# Side-chain changes in an antibody against an archaeal PPOX class F420-dependent enzyme

The target was a PPOX class F420-dependent enzyme from Archaea: MCYCKAAKMGMIREKVETFGFTENEMRYIMERRLGRIALVSNNQPHIVPITYEFDGSFFYLSGWNVEYGPSFCEVREKNNVTLLIDDLTSATLWVPRGIEIIGEAETIEKGDFQYMKITPRGKNSWGF

The starting antibody Fv, numbered sequentially along each chain, was: VH: EVQLVQSGAEVKKPGESLKISCKGSGYTFTDYKIGWVRQMPGKGLEWMGYIYPLVNFTRYSEKFKVQVTISADKSISTAYLQWSSLKASDTAMYYCAREGFPVTHPGVLEVWGQGTLVTVSS VL: DIVMTQTPLSLSVTPGQPASISCRSSQSLLLLNGFTYLHWYLQKPGQSPQLLIYEVSNRASGVPDRFSGSGSGTDFTLKISRVEAEDVGVYYCMQSIQAPYTFGQGTKVEIK

All structures and outcomes here were computed, and none was confirmed by experiment.

## 1. Heavy-chain Phe57Met

Heavy-chain Phe57Met, when placed in the starting design, shifted predicted binding unfavorably. In CDR-H2, the phenylalanine ring had rested against Arg27 and Met30 on a target helix. Methionine could not be placed reliably, so its contacts were unknown, but a flexible chain may have covered that surface less well than a flat ring. The starting design remained the parent, the best design so far and the basis for the next candidate.

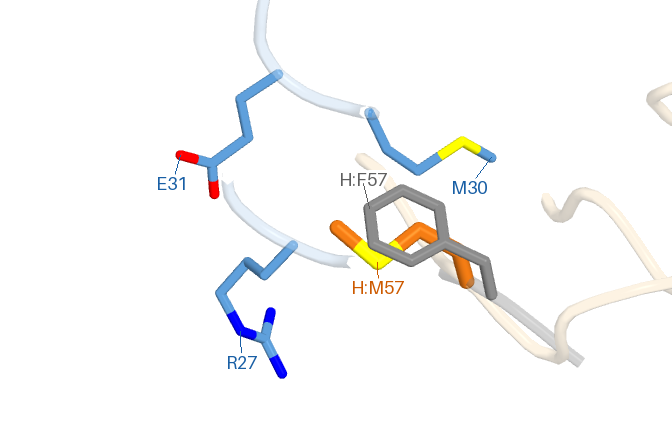
Heavy-chain Phe57Met is shown with the old side chain in gray, the new one in orange, and target Arg27, Met30 and Glu31 in blue. Throughout, dashed lines are the polar contacts of just the one model drawn; the text goes by what most predictions agree on, which may be fewer bonds.

## 2. Light-chain Ile97Leu

Binding was modelled for light-chain Ile97Leu, which neither helped nor hurt appreciably. This CDR-L3 position hydrogen-bonded to target Arg33 through its backbone both before and after the change. A backbone bond can survive an exchange of similar side chains, which probably explained the tolerance. The parent kept isoleucine.

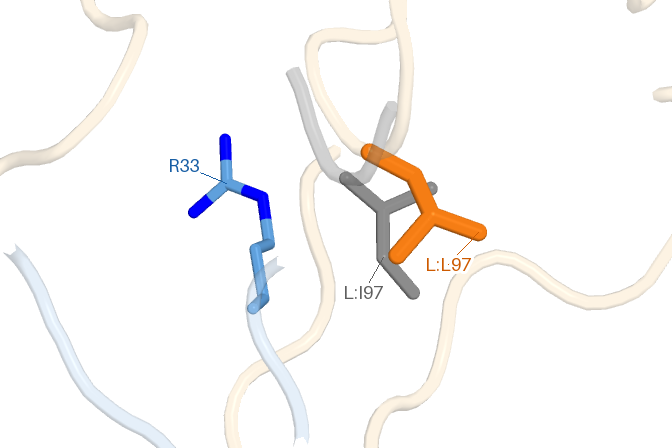
Light-chain Ile97Leu is shown beside target Arg33.

## 3. Light-chain Leu31Trp

Introduced into the parent, light-chain Leu31Trp produced a loss in predicted binding. The CDR-L1 leucine had nestled against target Arg33, Leu34 and Thr51. No trustworthy arrangement emerged for tryptophan, so the idea that its large ring crowded the site remained an inference. The change was dropped.

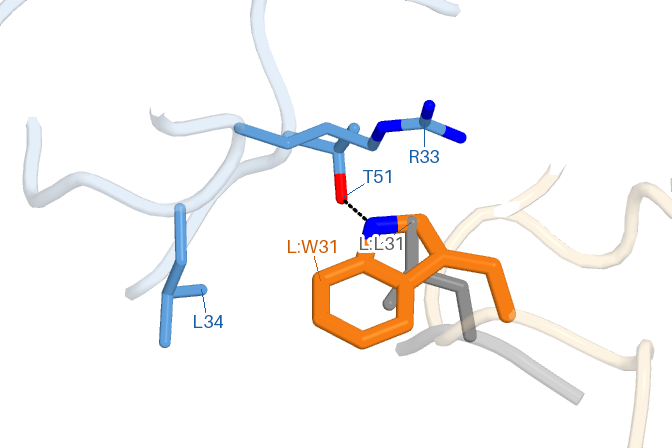
Light-chain Leu31Trp is shown with target Arg33, Leu34 and Thr51.

## 4. Light-chain Leu32Ser

The model indicated that light-chain Leu32Ser weakened the interface. This CDR-L1 leucine had lain against Leu34, Pro49, Ile50 and Thr51, a largely nonpolar patch on the target's strands. Small, polar serine would be expected to cover such a patch poorly, although the candidate's structure was too uncertain to show it. Leucine stayed.

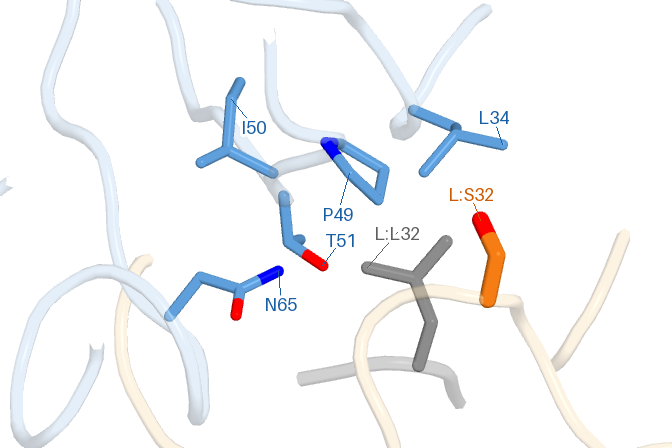
Light-chain Leu32Ser is shown among target Leu34, Pro49, Ile50, Thr51 and Asn65.

## 5. Heavy-chain Pro102Ile

Heavy-chain Pro102Ile, when placed in the parent, caused a large favorable shift in predicted binding. In CDR-H3, proline had touched target Glu53, whereas isoleucine lay against target Asp55, whose backbone also gained a hydrogen bond from heavy-chain Tyr52. In exchange, heavy-chain Val103 lost its backbone hydrogen bond to target Ser62, heavy-chain Thr104 left target Phe113, and light-chain Asn33 lost its hydrogen bond to target Thr51.

Proline restricts the backbone, so replacing it may have let the loop settle into a better fit, though the contacts alone did not explain the size of the gain. This candidate became the parent.

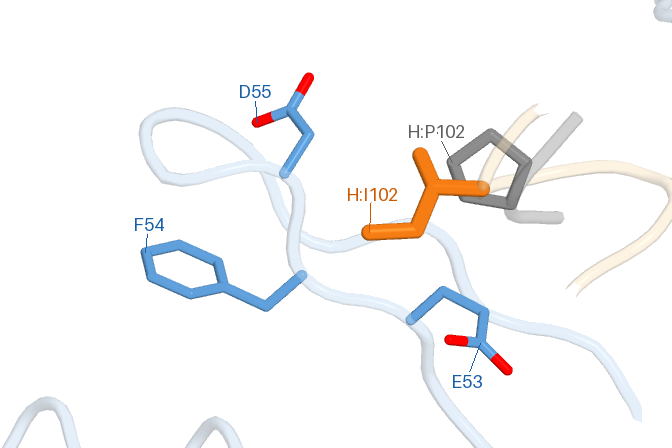
Heavy-chain Pro102Ile is shown with target Glu53, Phe54 and Asp55.

## 6. Light-chain Leu31Asp

Binding was computed for light-chain Leu31Asp, which hurt it severely. Leucine had been in contact with target Arg33 and Thr51, and aspartate traded that packing for a salt bridge to Arg33. Contacts gained elsewhere, including a hydrogen bond from light-chain Asn33 to the backbone of target Thr51, did not compensate.

A charged group must shed water to enter an interface, and a salt bridge does not always repay that cost. Together with the tryptophan result, this suggested a need for a medium-sized nonpolar side chain. The parent was retained.

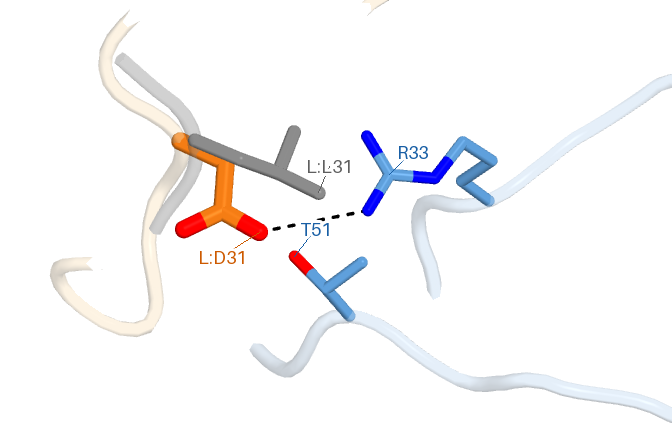
Light-chain Leu31Asp is shown next to target Arg33 and Thr51.

## 7. Heavy-chain Thr104Ile

Introduced into the parent, heavy-chain Thr104Ile reduced predicted binding. The CDR-H3 threonine had leaned on target Lys110, and isoleucine kept that contact while also reaching target Phe113. Heavy-chain Ile102 added contacts with target Glu53 and Phe54, but heavy-chain Tyr52 lost its hydrogen bond to the target's Asp55 backbone. The larger side chain may have nudged the loop out of its preferred position, and it was not kept.

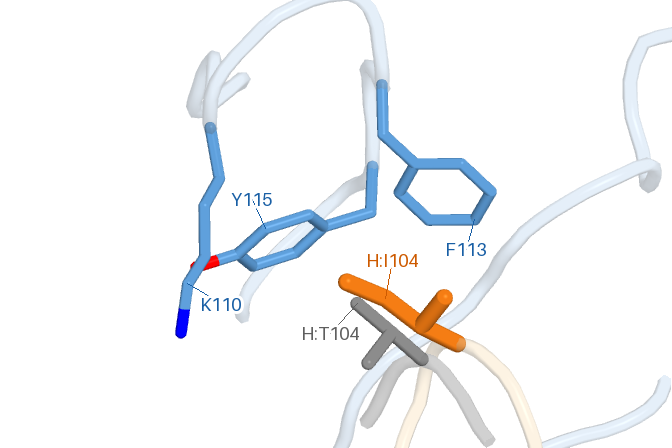
Heavy-chain Thr104Ile is shown with target Lys110, Phe113 and Tyr115.

## 8. Heavy-chain Pro106Glu

According to the model, heavy-chain Pro106Glu greatly weakened the interface. The CDR-H3 proline had sat against target Glu53. Glutamate formed a salt bridge with target Arg33, but it also brought its negative charge close to that of Glu53. Repulsion, perhaps with the loss of proline's rigidity, probably outweighed the new pairing. Proline remained in the parent.

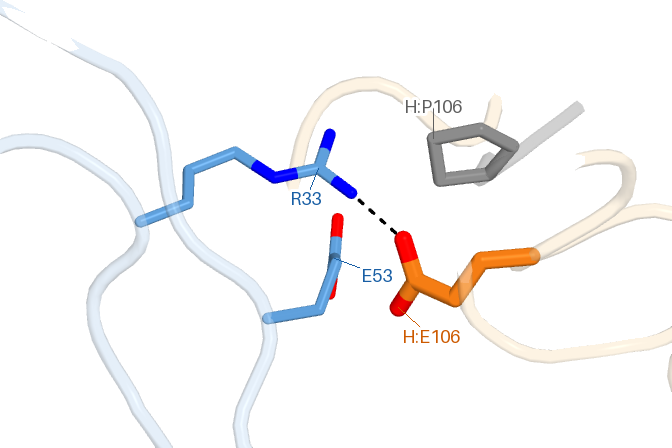
Heavy-chain Pro106Glu is shown with target Arg33 and Glu53.

## 9. Heavy-chain Tyr50Trp

Heavy-chain Tyr50Trp, when placed in the parent, shifted predicted binding sharply for the worse. The CDR-H2 tyrosine had only grazed target Met30, while tryptophan pressed against it more fully, and further contacts appeared elsewhere. These gains did not explain the result, although the bulkier ring might have strained the neighboring antibody loops. The change was set aside.

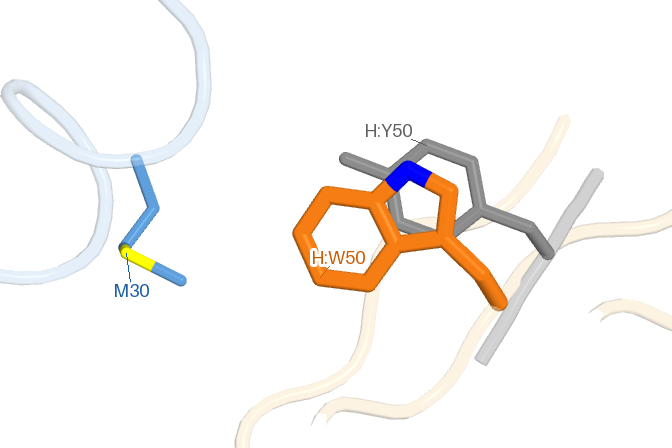
Heavy-chain Tyr50Trp is shown beside target Met30.

## 10. Heavy-chain Val103Gln

Binding was predicted for heavy-chain Val103Gln, which hurt it badly. In CDR-H3, valine had fitted against target Tyr60 and Tyr115. Glutamine stayed against Tyr60 and hydrogen-bonded to it but gave up Tyr115, while light-chain Phe35 moved from target Phe113 to Gly63. This aromatic surface seemed to prefer a compact nonpolar partner to a longer polar one, and valine was retained.

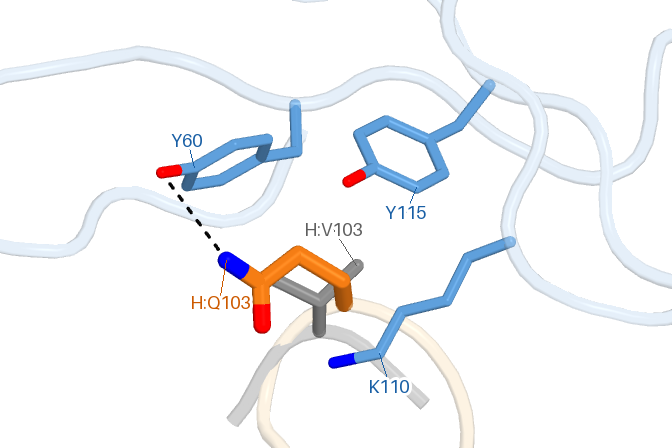
Heavy-chain Val103Gln is shown among target Tyr60, Lys110 and Tyr115.

## 11. Heavy-chain Phe101Asp

Introduced into the parent, heavy-chain Phe101Asp produced a gain in predicted binding. The CDR-H3 phenylalanine had scarcely reached target Lys110. Aspartate formed a salt bridge with that lysine, and heavy-chain Val103 came into contact with it too.

Unlike the aspartate at light-chain position 31, this one sacrificed little packing to make its charge pair, which plausibly accounted for the difference. The candidate became the parent, carrying heavy-chain Asp101 and Ile102 forward.

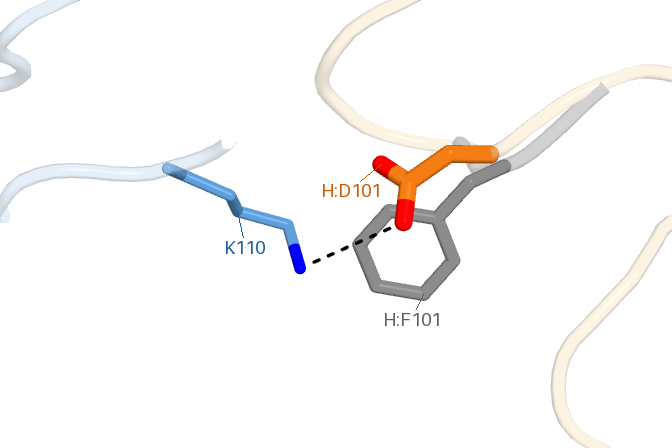
Heavy-chain Phe101Asp is shown next to target Lys110.

## 12. Heavy-chain Thr104His

In the model, heavy-chain Thr104His weakened the interface. Threonine had touched target Lys110 and Tyr115 in this parent, whereas histidine lay against target Phe113. Lys110 also lost its salt bridge with heavy-chain Asp101 and its contact with heavy-chain Val103, and a new backbone hydrogen bond between light-chain Asn33 and target Trp64 did not make up the difference. As with isoleucine, extra bulk here appeared to disturb other contacts. Threonine stayed.

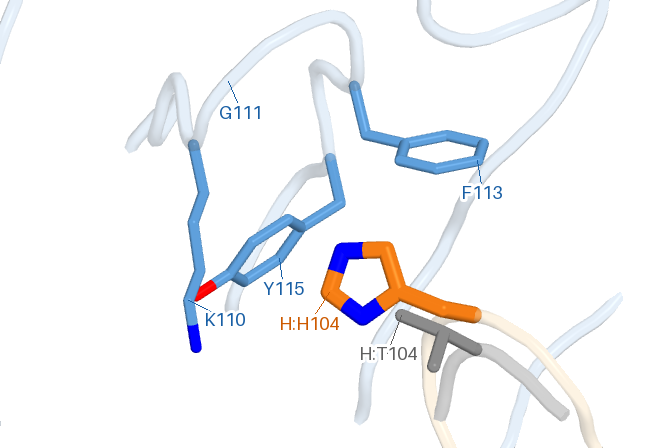
Heavy-chain Thr104His is shown with target Lys110, Gly111, Phe113 and Tyr115.

## 13. Heavy-chain Ile102Leu

Placed in the parent, heavy-chain Ile102Leu shifted computed binding unfavorably. Isoleucine had rested on target Asp55, while leucine spread across target Glu53, Asp55 and Tyr60. Heavy-chain Arg59 gained a hydrogen bond to the backbone of target Glu31, but heavy-chain Tyr52 lost its bond to the Asp55 backbone, and heavy-chain Thr104 exchanged target Tyr115 for Phe113.

Leucine also lacks proline's ring, so backbone freedom was probably not all that mattered here. Isoleucine branches closer to the backbone and may have set the loop's shape better. It was kept.

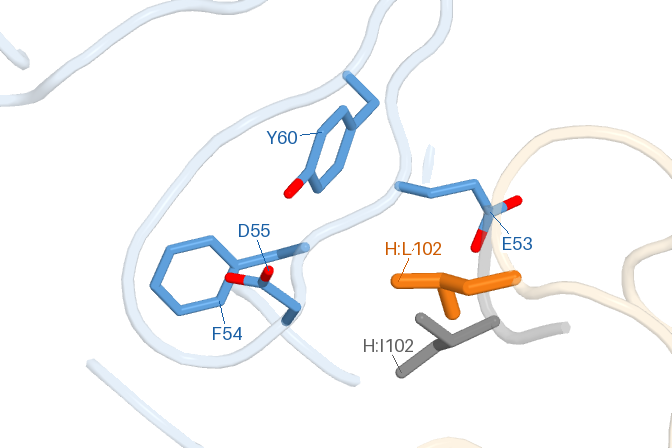
Heavy-chain Ile102Leu is shown among target Glu53, Phe54, Asp55 and Tyr60.

## 14. Heavy-chain Ile34Leu

Binding was modelled for heavy-chain Ile34Leu, which made little difference either way. Neither residue at this CDR-H1 position held a lasting contact with the target, so a conservative swap presumably had little to alter. The parent was unchanged.

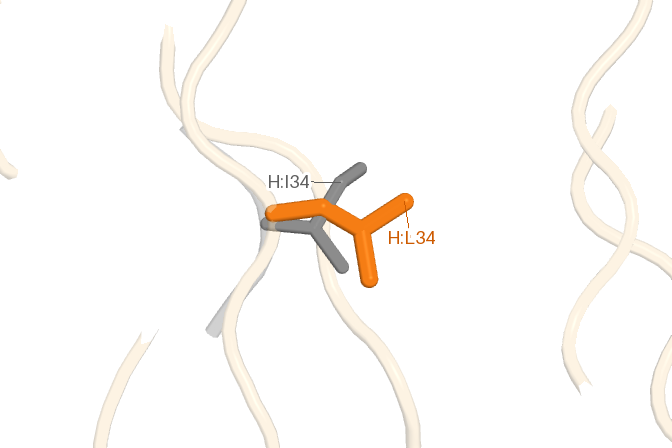
Heavy-chain Ile34Leu is shown with no target residue near enough to draw.

## 15. Light-chain Phe35Arg

Introduced into the parent, light-chain Phe35Arg improved predicted binding. Both side chains reached from CDR-L1 to target Phe113, so the contact differences lay elsewhere. Heavy-chain Val103 gained a backbone hydrogen bond to target Tyr115 and heavy-chain Thr104 met Phe113, while heavy-chain Tyr52 parted from target Met30.

Arginine's flat, positive end can interact favorably with an aromatic ring, but the benefit could equally have come from the adjustment in CDR-H3. This candidate became the parent.

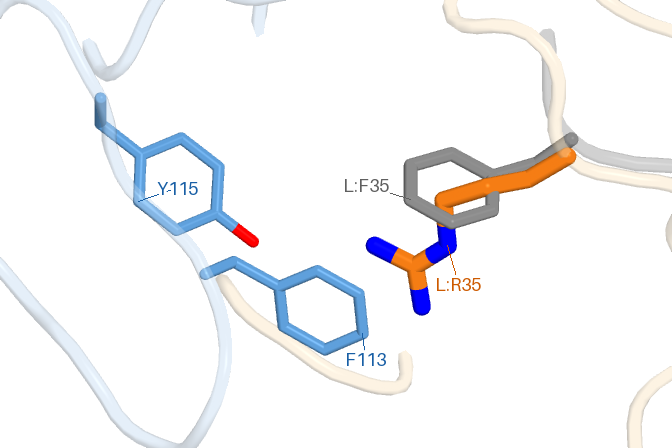
Light-chain Phe35Arg is shown with target Phe113 and Tyr115.

## 16. Heavy-chain Thr58Glu

The model indicated that heavy-chain Thr58Glu left the interface about as strong as before. Threonine and glutamate both hydrogen-bonded to target Arg27 through the CDR-H2 backbone. The added charge formed no salt bridge with that arginine, which was consistent with the neutral result. The change was not carried forward.

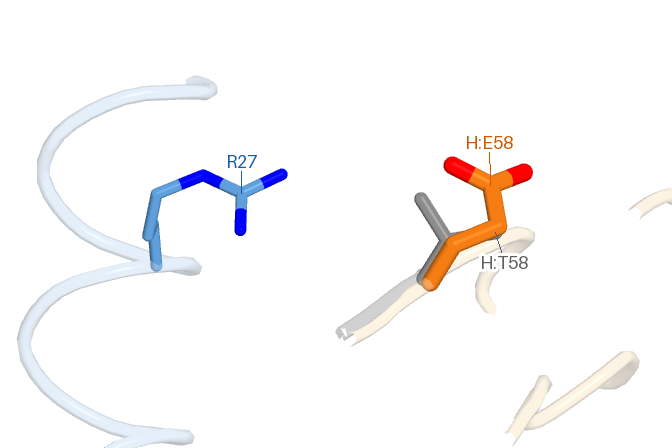
Heavy-chain Thr58Glu is shown beside target Arg27.

## The final design and what the target favored

The best design came from candidate 15 and combined heavy-chain Phe101Asp and Pro102Ile with light-chain Phe35Arg. Its predicted binding was far better than that of the starting design, and its interface was modelled with confidence.

Its sequence was: VH: EVQLVQSGAEVKKPGESLKISCKGSGYTFTDYKIGWVRQMPGKGLEWMGYIYPLVNFTRYSEKFKVQVTISADKSISTAYLQWSSLKASDTAMYYCAREGDIVTHPGVLEVWGQGTLVTVSS VL: DIVMTQTPLSLSVTPGQPASISCRSSQSLLLLNGRTYLHWYLQKPGQSPQLLIYEVSNRASGVPDRFSGSGSGTDFTLKISRVEAEDVGVYYCMQSIQAPYTFGQGTKVEIK

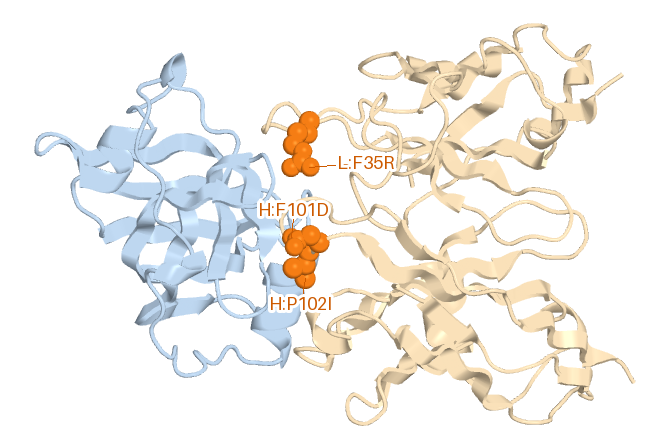
The whole final complex is shown with the target in pale blue, the antibody in pale orange, and the side chains that differ from the start as orange spheres.

In heavy-chain CDR-H3, the predictions favored aspartate at 101 to pair with target Lys110, and isoleucine at 102, ahead of proline or leucine, against target Asp55. They preferred compact valine at 103 against target Tyr60 and Tyr115, small threonine at 104 among target Lys110, Phe113 and Tyr115, and uncharged proline at 106 beside target Glu53. In CDR-H2, heavy-chain Phe57 covered the target helix at Met26, Arg27 and Met30, and its ring was preferred to methionine.

On the light chain, the predictions favored nonpolar leucines at 31 and 32 against the target surface around Arg33, Leu34 and Pro49 to Thr51, and arginine at 35 against target Phe113. Light-chain Ser96 and Ile97 held target Arg33 through their backbones, as heavy-chain Thr58 held target Arg27, and the changes tried at the latter two positions made little difference.

The predictions argued against extra bulk at heavy-chain 50 and 104 or light-chain 31, against polar replacements for the nonpolar side chains at heavy-chain 103 and light-chain 31 and 32, and against a negative charge close to target Glu53. Added contacts alone were a poor guide: a new salt bridge was favored only where it cost little packing and brought no like charges together.